The target is a DUF4168 domain-containing protein from Cyanophyceae.

Target sequence: MKTVTREDSATRATRRATFFTRKYAFSFVVACFLTAAATNHGNSKVFQCNRLVAIVNEAADAQPDALGQTITEDNRRLLKTAIQLDGYADQLELMEFSNQQIEGFQWQFIKLYRDTSKASGAVVTAPASNFKVVSQVNRTLIETQAREGSLVQAVNRYCQAE

Starting minibinder: FPEKMLAYAQQMLPLIIKILGNLRKGARGIDPANADRQIDKYMAELRGVVQNVKDLKANPEATEEQRADLQELIDIFPLREKLAA

Predicted complex (target, then binder):
């Protein structure tokens, strides 16, 4: 019952986002939970996909959606993000996937979260007068978000196929 | 001159974060019309900061190293193309 309710909301929202002409939807497709009885299958493809997607969606929710308050608050948010993303990478490292494609995705997300955590932390620890560090962090955050978008698309394509 | 370069780089970061955050909200279906409006707003603000960086790069007092550094900052934009890749 829980999986069916959650599946209906997440899958339909994703399909609607795909159907609607969204000006900015292309780069940030949220990973979709699958509809097939995922809670009742041990190591099936569907079950493994949903285990991976649960972590991926939690990690996406942990990322900040606003800065521009005080410097102290912005630093706190970025440090929290860095710690949380490392935590999600740690969680993924402890998970075992028998499906080789999903295991491949697992390690790509681990690397992505470690890279994003480093970038978030570097902004906080960089001296205020260091242009090159701030410029590099700007670039790294964009590049890791583009990698996340591509990776989520690949997960959705694989997990939603047969 | 170095202080202006740093200030512009620091101004870009919160705008990038707001754009990325609204992209994620829209992808999750959380008020996608508002998310798109917020992205338009912050993209316009970011475009303004990028224009200031371009103007600073054109300053005849800039060193070659400063011009290269400013060009790297300009090259972060356009976000849409980089995020689609």
């Amino acid at each position: 019952m829980k999986t069916v309710t959650r599946e209906d909301s997440a899958t339909r929202a994703t399909r609607r986002a795909t159907f609607f002409t969204r000006k900015y939807a292309f780069s940030f497709v949220v990973a979709c939970f699958l509809t097939a009885a995922a809670t009742n299958h041990g190591n099936s493809k569907v079950f493994q996909c949903n285990r991976l997607v649960a972590i991926v969606n939690e990690a996406a929710d942990a990322q900040p959606d606003a800065l521009g308050q005080t410097i102290t608050e912005d630093n706190r948010r970025l440090l929290k993000t860095a710690i949380q993303l490392d935590g999600y990478a740690d969680q993924l490292e402890l998970m075992e996937f028998s499906n080789q494609q999903i295991e491949g995705f697992q390690w790509q997300f681990i690397k992505l979260y470690r890279d994003t955590s480093k970038a978030s932390g570097a902004v906080v620890t960089a001296p205020a007068s260091n242009f090159k560090v701030v410029s590099q962090v700007n670039r790294t955050l964009i590049e890791t978000q583009a990698r996340e978008g591509s990776l989520v698309q690949a997960v959705n394509r694989y997990c939603q196929a047969e | 001159f170095p202080e202006k370069m740093l200030a512009y780089a620091q101004q870009m970061l919160p705008l990038i974060i707001k754009i990325l955050g609204n992209l994620r909200k829209g992808a999750r279906g959380i008020d996608p019309a508002n998310a798109d409006r917020q992205i338009d707003k912050y993209m316009a603000e970011l475009r303004g900061v990028v224009q200031n960086v371009k103007d600073l790069k054109a300053n005849p007092e800039a060193t070659e190293e400063q011009r290269a550094d400013l060009q790297e900052l300009i090259d972060i934009f356009p976000l849409r193309e980089k995020l689609a890749a």

Every structure and every effect on binding described here was computed, not measured.

## Step 1: Ala27 and Arg28

The binder received valine in place of Ala27 and methionine in place of Arg28, both in helix 1. Ala27 had rested against target Phe28, while Arg28 had touched target Val30 and formed a salt bridge with target Asp61.

The pair ranked worse than the starting design. The valine only grazed the target, and the methionine met target Asn57 and Ala60. Losing the salt bridge may have mattered, though the two effects could not be separated.

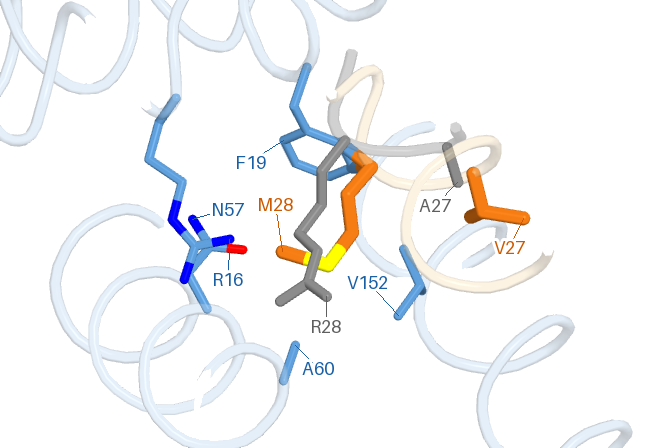
Methionine in place of Arg28 and valine in place of Ala27 near target Phe19, Asn57, Ala60 and Val152 (blue), with the old side chains (gray) overlaid on the new (orange). Here and below, any dashes link polar atoms that lie close in one sampled model; only those that persist from model to model count as bonds in the text.

## Step 2: Gln38

Glutamate went in place of Gln38, a helix 2 residue with no lasting target contact.

The substitution was predicted to be advantageous, and this design became the running best. Glu38 made no stable contact either. Binder Leu6 gained target Phe131 while other contacts faded, leaving no clear explanation.

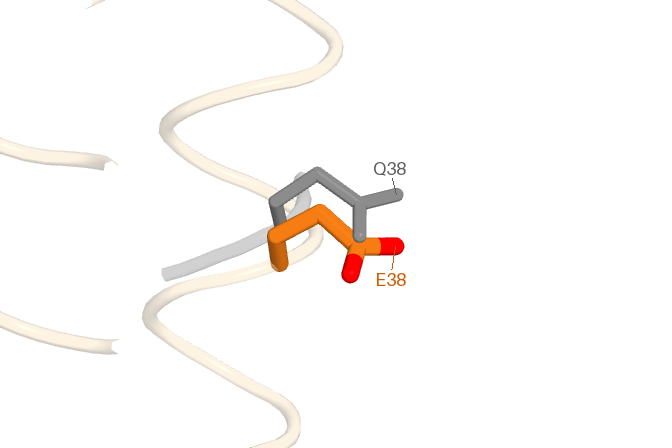
Glutamate in place of Gln38, with no target residue near enough to show.

## Step 3: Asp40

Histidine was tried in place of Asp40 in helix 2, which had formed a salt bridge with target Lys23 and a hydrogen bond with target Tyr24.

Predicted affinity decreased. His40 kept neither interaction, probably because a mostly neutral ring is a poor replacement for a carboxylate beside lysine.

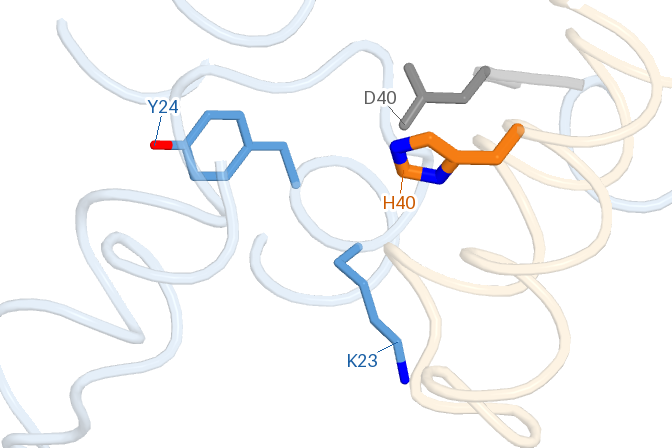
Histidine in place of Asp40, with target Lys23 and Tyr24.

## Step 4: Met12

This step put arginine in place of Met12, a helix 1 residue that had only brushed target Asn138.

The variant ranked far worse, and it could not be placed reliably on the target. With no dependable contacts to inspect, one can only suspect that a long, charged side chain fitted poorly here.

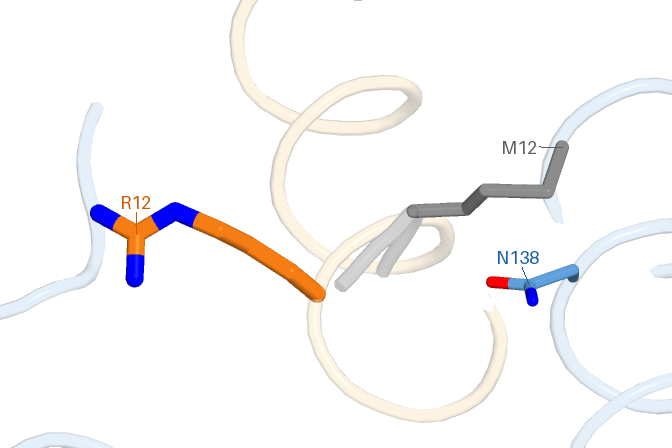
Arginine in place of Met12, overlaid on the earlier pose beside target Asn138.

## Step 5: Ala27

Phenylalanine was introduced in place of Ala27, the helix 1 neighbor of target Phe28.

The substitution was expected to hurt. The new ring reached target Phe28 and Val29, but binder Lys82 lost target Ile142. Together with the valine in step 1, this suggested that a small residue suited the position.

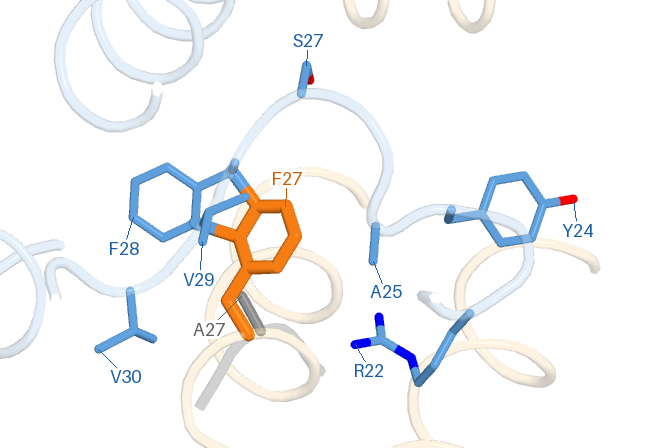
Phenylalanine in place of Ala27, among target residues including Tyr24, Phe28 and Val29.

## Step 6: Arg24

Helix 1 took methionine in place of Arg24, which had hydrogen-bonded to target Gln63 and Gln145.

This was predicted to destabilize the complex. Met24 lay against target Phe28 and Gln63 without those bonds. Nonpolar contact apparently did not make up for arginine's ability to donate hydrogen bonds to the glutamines.

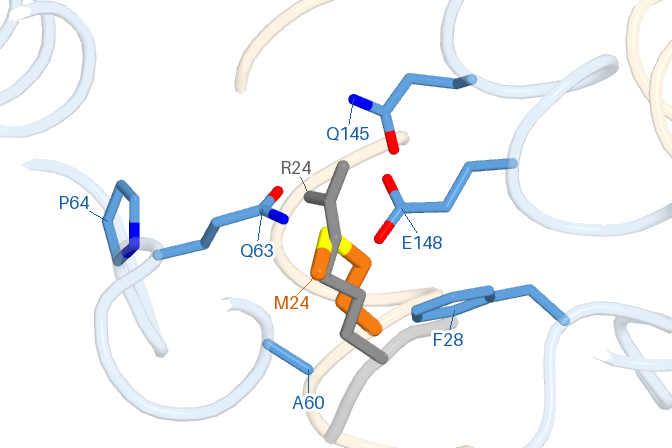
Methionine in place of Arg24, near target Phe28, Gln63 and Gln145.

## Step 7: Leu6 and Lys18

Phenylalanine went in place of both Leu6 and Lys18 in helix 1. Leu6 had sat against target Ala128, Ser129 and Phe131, and Lys18 had skimmed target Leu67.

Predicted affinity decreased sharply. The binder shifted, with Phe6 meeting target Ser129, Asn130 and Val134, and Phe18 meeting target Asp65 and Ala66. Either ring may have forced the move, during which binder Ala27, Lys82 and Leu83 lost contacts.

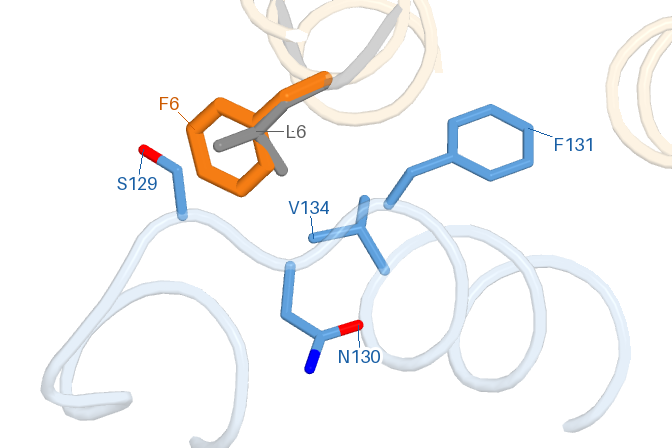
Phenylalanine in place of Leu6 near target Ser129, Asn130, Phe131 and Val134, with the old binder overlaid on the new pose.

## Step 8: Glu65

Lysine in place of Glu65 reversed the charge of a helix 3 residue that had formed a salt bridge with target Lys132.

The reversal was predicted to be tolerated, but brought no gain and was not kept. Lys65 had no lasting partner, while binder Glu72 paired with target Lys132, perhaps compensating.

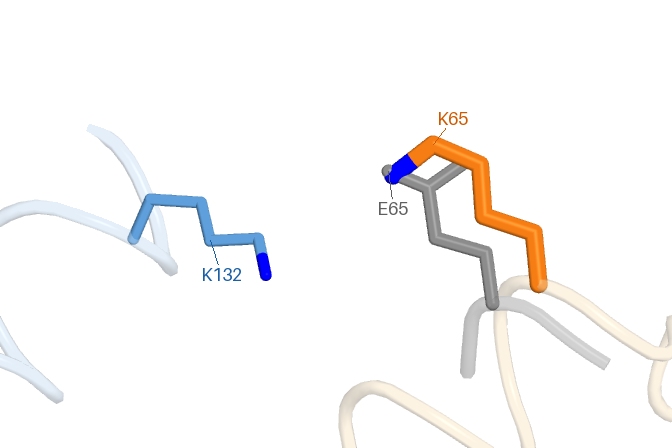
Lysine in place of Glu65, with target Lys132.

## Step 9: Gly26 and Glu72

Glutamate in place of Gly26 in helix 1 came with glutamine in place of Glu72 in helix 3. The glycine's backbone had hydrogen-bonded to target Arg22, and Glu72 had formed a salt bridge with target Arg139.

The combination ranked worse. Glu26 found no regular partner, and Gln72 met target Arg139 through a hydrogen bond without the charge pairing. Either loss could have been responsible.

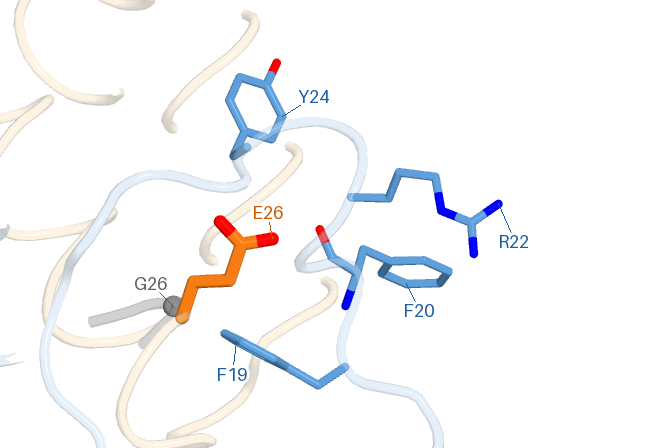
Glutamate in place of Gly26, near target Phe19, Phe20, Arg22 and Tyr24.

## Step 10: Arg67 and Arg80

Helix 3 received lysine in place of Arg67 and alanine in place of Arg80. Arg67 had made no persistent contact, and Arg80 had lightly touched target Lys23 and Tyr24.

The pair was predicted to stabilize the complex and joined Glu38 in the running best. Lys67 remained unengaged, Ala80 grazed target Ile142, and the binder shifted, bringing its Ala27 against target Tyr24. Removing a positive charge near target Lys23 may have eased repulsion, but neither substitution was tested alone.

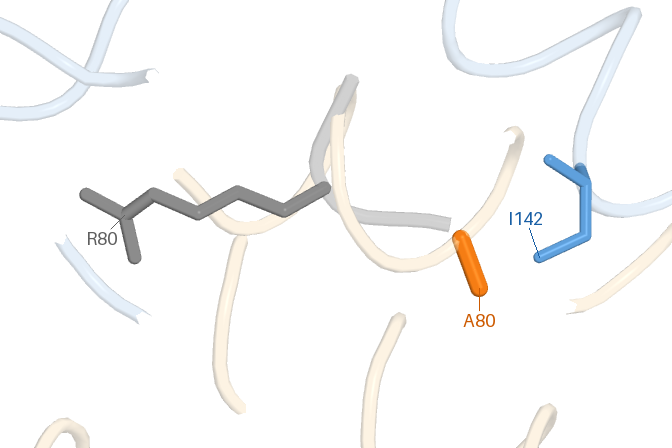
Alanine in place of Arg80 near target Ile142, with the old binder overlaid on the new pose.

## Step 11: Leu13

Methionine was tried in place of Leu13 in helix 1, which had contacted target Val123 and Asn138.

Predicted affinity was essentially unchanged, so leucine stayed. Met13 kept those partners and added target Val134 and Val137. Either hydrophobic side chain seemed adequate, and the extra contacts brought no evident benefit.

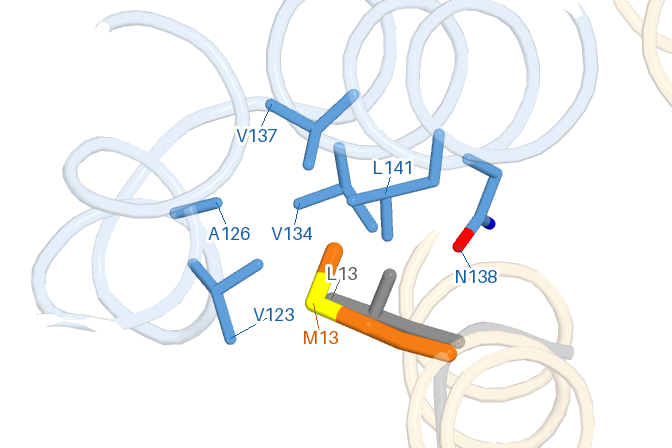
Methionine in place of Leu13, near target Val123, Val134, Val137 and Asn138.

## Step 12: Leu83

Proline went in place of Leu83, which had nestled against target Phe26, Ile142, Gln145 and Ala146 from the end of helix 3.

The substitution was predicted to be severely damaging. Pro83 held none of these contacts, and the binder moved. Proline likely both removed a hydrophobic anchor and disturbed the helix, since it lacks a backbone amide hydrogen.

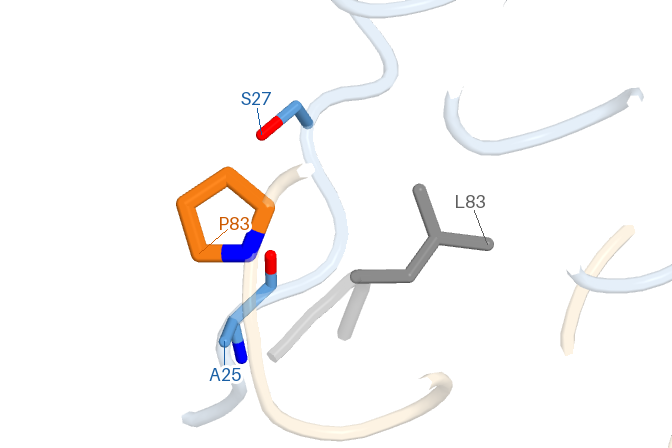
Proline in place of Leu83 near target Ala25 and Ser27, with the old binder overlaid on the new pose.

## Step 13: Met12

Helix 1 took threonine in place of Met12, which was still in only glancing contact with target Asn138.

The variant ranked about level with the running best and was not carried forward. Thr12 hydrogen-bonded to target Asn138, while binder Ile16 lost contact with that residue, possibly an even trade. A small neutral side chain seemed acceptable where arginine had not been.

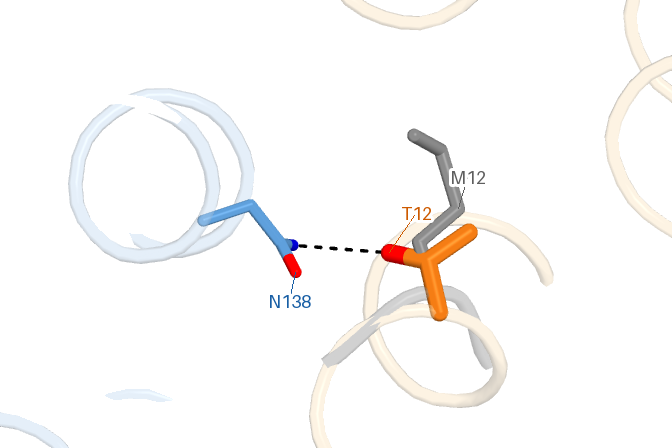
Threonine in place of Met12, with target Asn138.

## Step 14: Gly26 and Ala84

Leucine in place of Gly26 in helix 1 was combined with tryptophan in place of Ala84 in helix 3. Gly26 had brushed target Tyr24, and the backbone of Ala84 had hydrogen-bonded to target Arg22.

Together they were expected to hurt. Leu26 also just grazed target Tyr24, and Trp84 leaned on target Lys23 without the backbone bond. Binder Arg28 traded hydrogen bonds to the target backbone for a salt bridge with target Asp61. Added bulk at either site may have unsettled the fit.

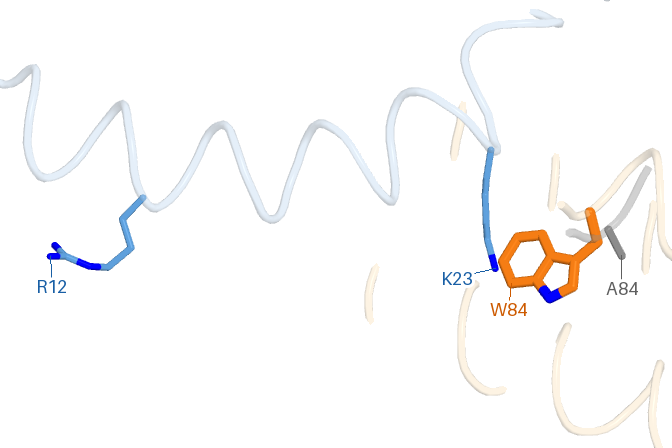
Tryptophan in place of Ala84, with target Arg12 and Lys23.

## Step 15: Leu20

Asparagine was introduced in place of Leu20, a helix 1 residue that had lain against target Leu141 and Gln145.

Predicted affinity increased, making this the running best. Asn20 stayed against target Gln145 and hydrogen-bonded to the backbone of target Leu141. Binder Leu13 and Ile17 also gained target Leu67 and Pro64, respectively. The amide probably helped by satisfying a backbone group that leucine could only cover.

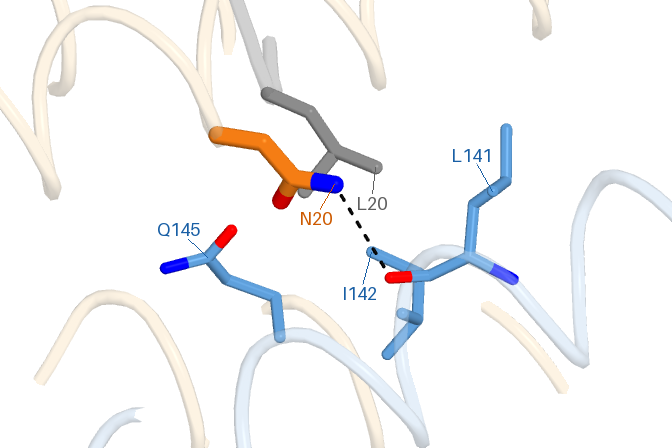
Asparagine in place of Leu20, with target Leu141, Ile142 and Gln145.

## The resulting design

The best design overall carried asparagine in place of Leu20, glutamate in place of Gln38, lysine in place of Arg67 and alanine in place of Arg80. It ranked far better than the start, and its interface was predicted with confidence.

Final sequence: FPEKMLAYAQQMLPLIIKINGNLRKGARGIDPANADREIDKYMAELRGVVQNVKDLKANPEATEEQKADLQELIDIFPLAEKLAA

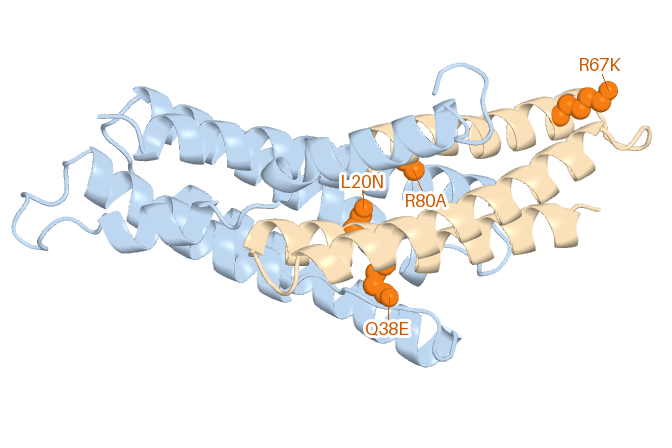
The final complex, with the target in pale blue, the binder in pale orange and the substituted side chains as orange spheres.

## What the predictions favored

The modelled interface rested mainly on helices 1 and 3. Hydrophobic binder residues Met5, Ala9 and Leu73 covered target Phe131, binder Leu13, Pro14 and Ile17 gathered around target Leu67, and binder Ile16 and Leu83 met target Ile142. Of these binder positions, only 13 and 83 were varied: the former accepted methionine, and the latter strongly favored leucine over proline.

At polar sites, the predictions favored matching partners: binder Asn20 for the backbone of target Leu141, and binder Arg24 for target Gln63 and Gln145. Aspartate outranked histidine at binder position 40, although its contacts did not persist in the final model. Support for binder Arg28, Glu72 and an uncharged residue at position 80 came only from paired substitutions, and the benefit of Glu38 remained unexplained.

The predictions disfavored arginine at binder position 12, proline at 83, and exchanging polar interactions for nonpolar contact at 24. Every variant that added hydrophobic bulk at binder position 6, 18, 26, 27 or 84 also ranked worse, though only position 27 was tested alone.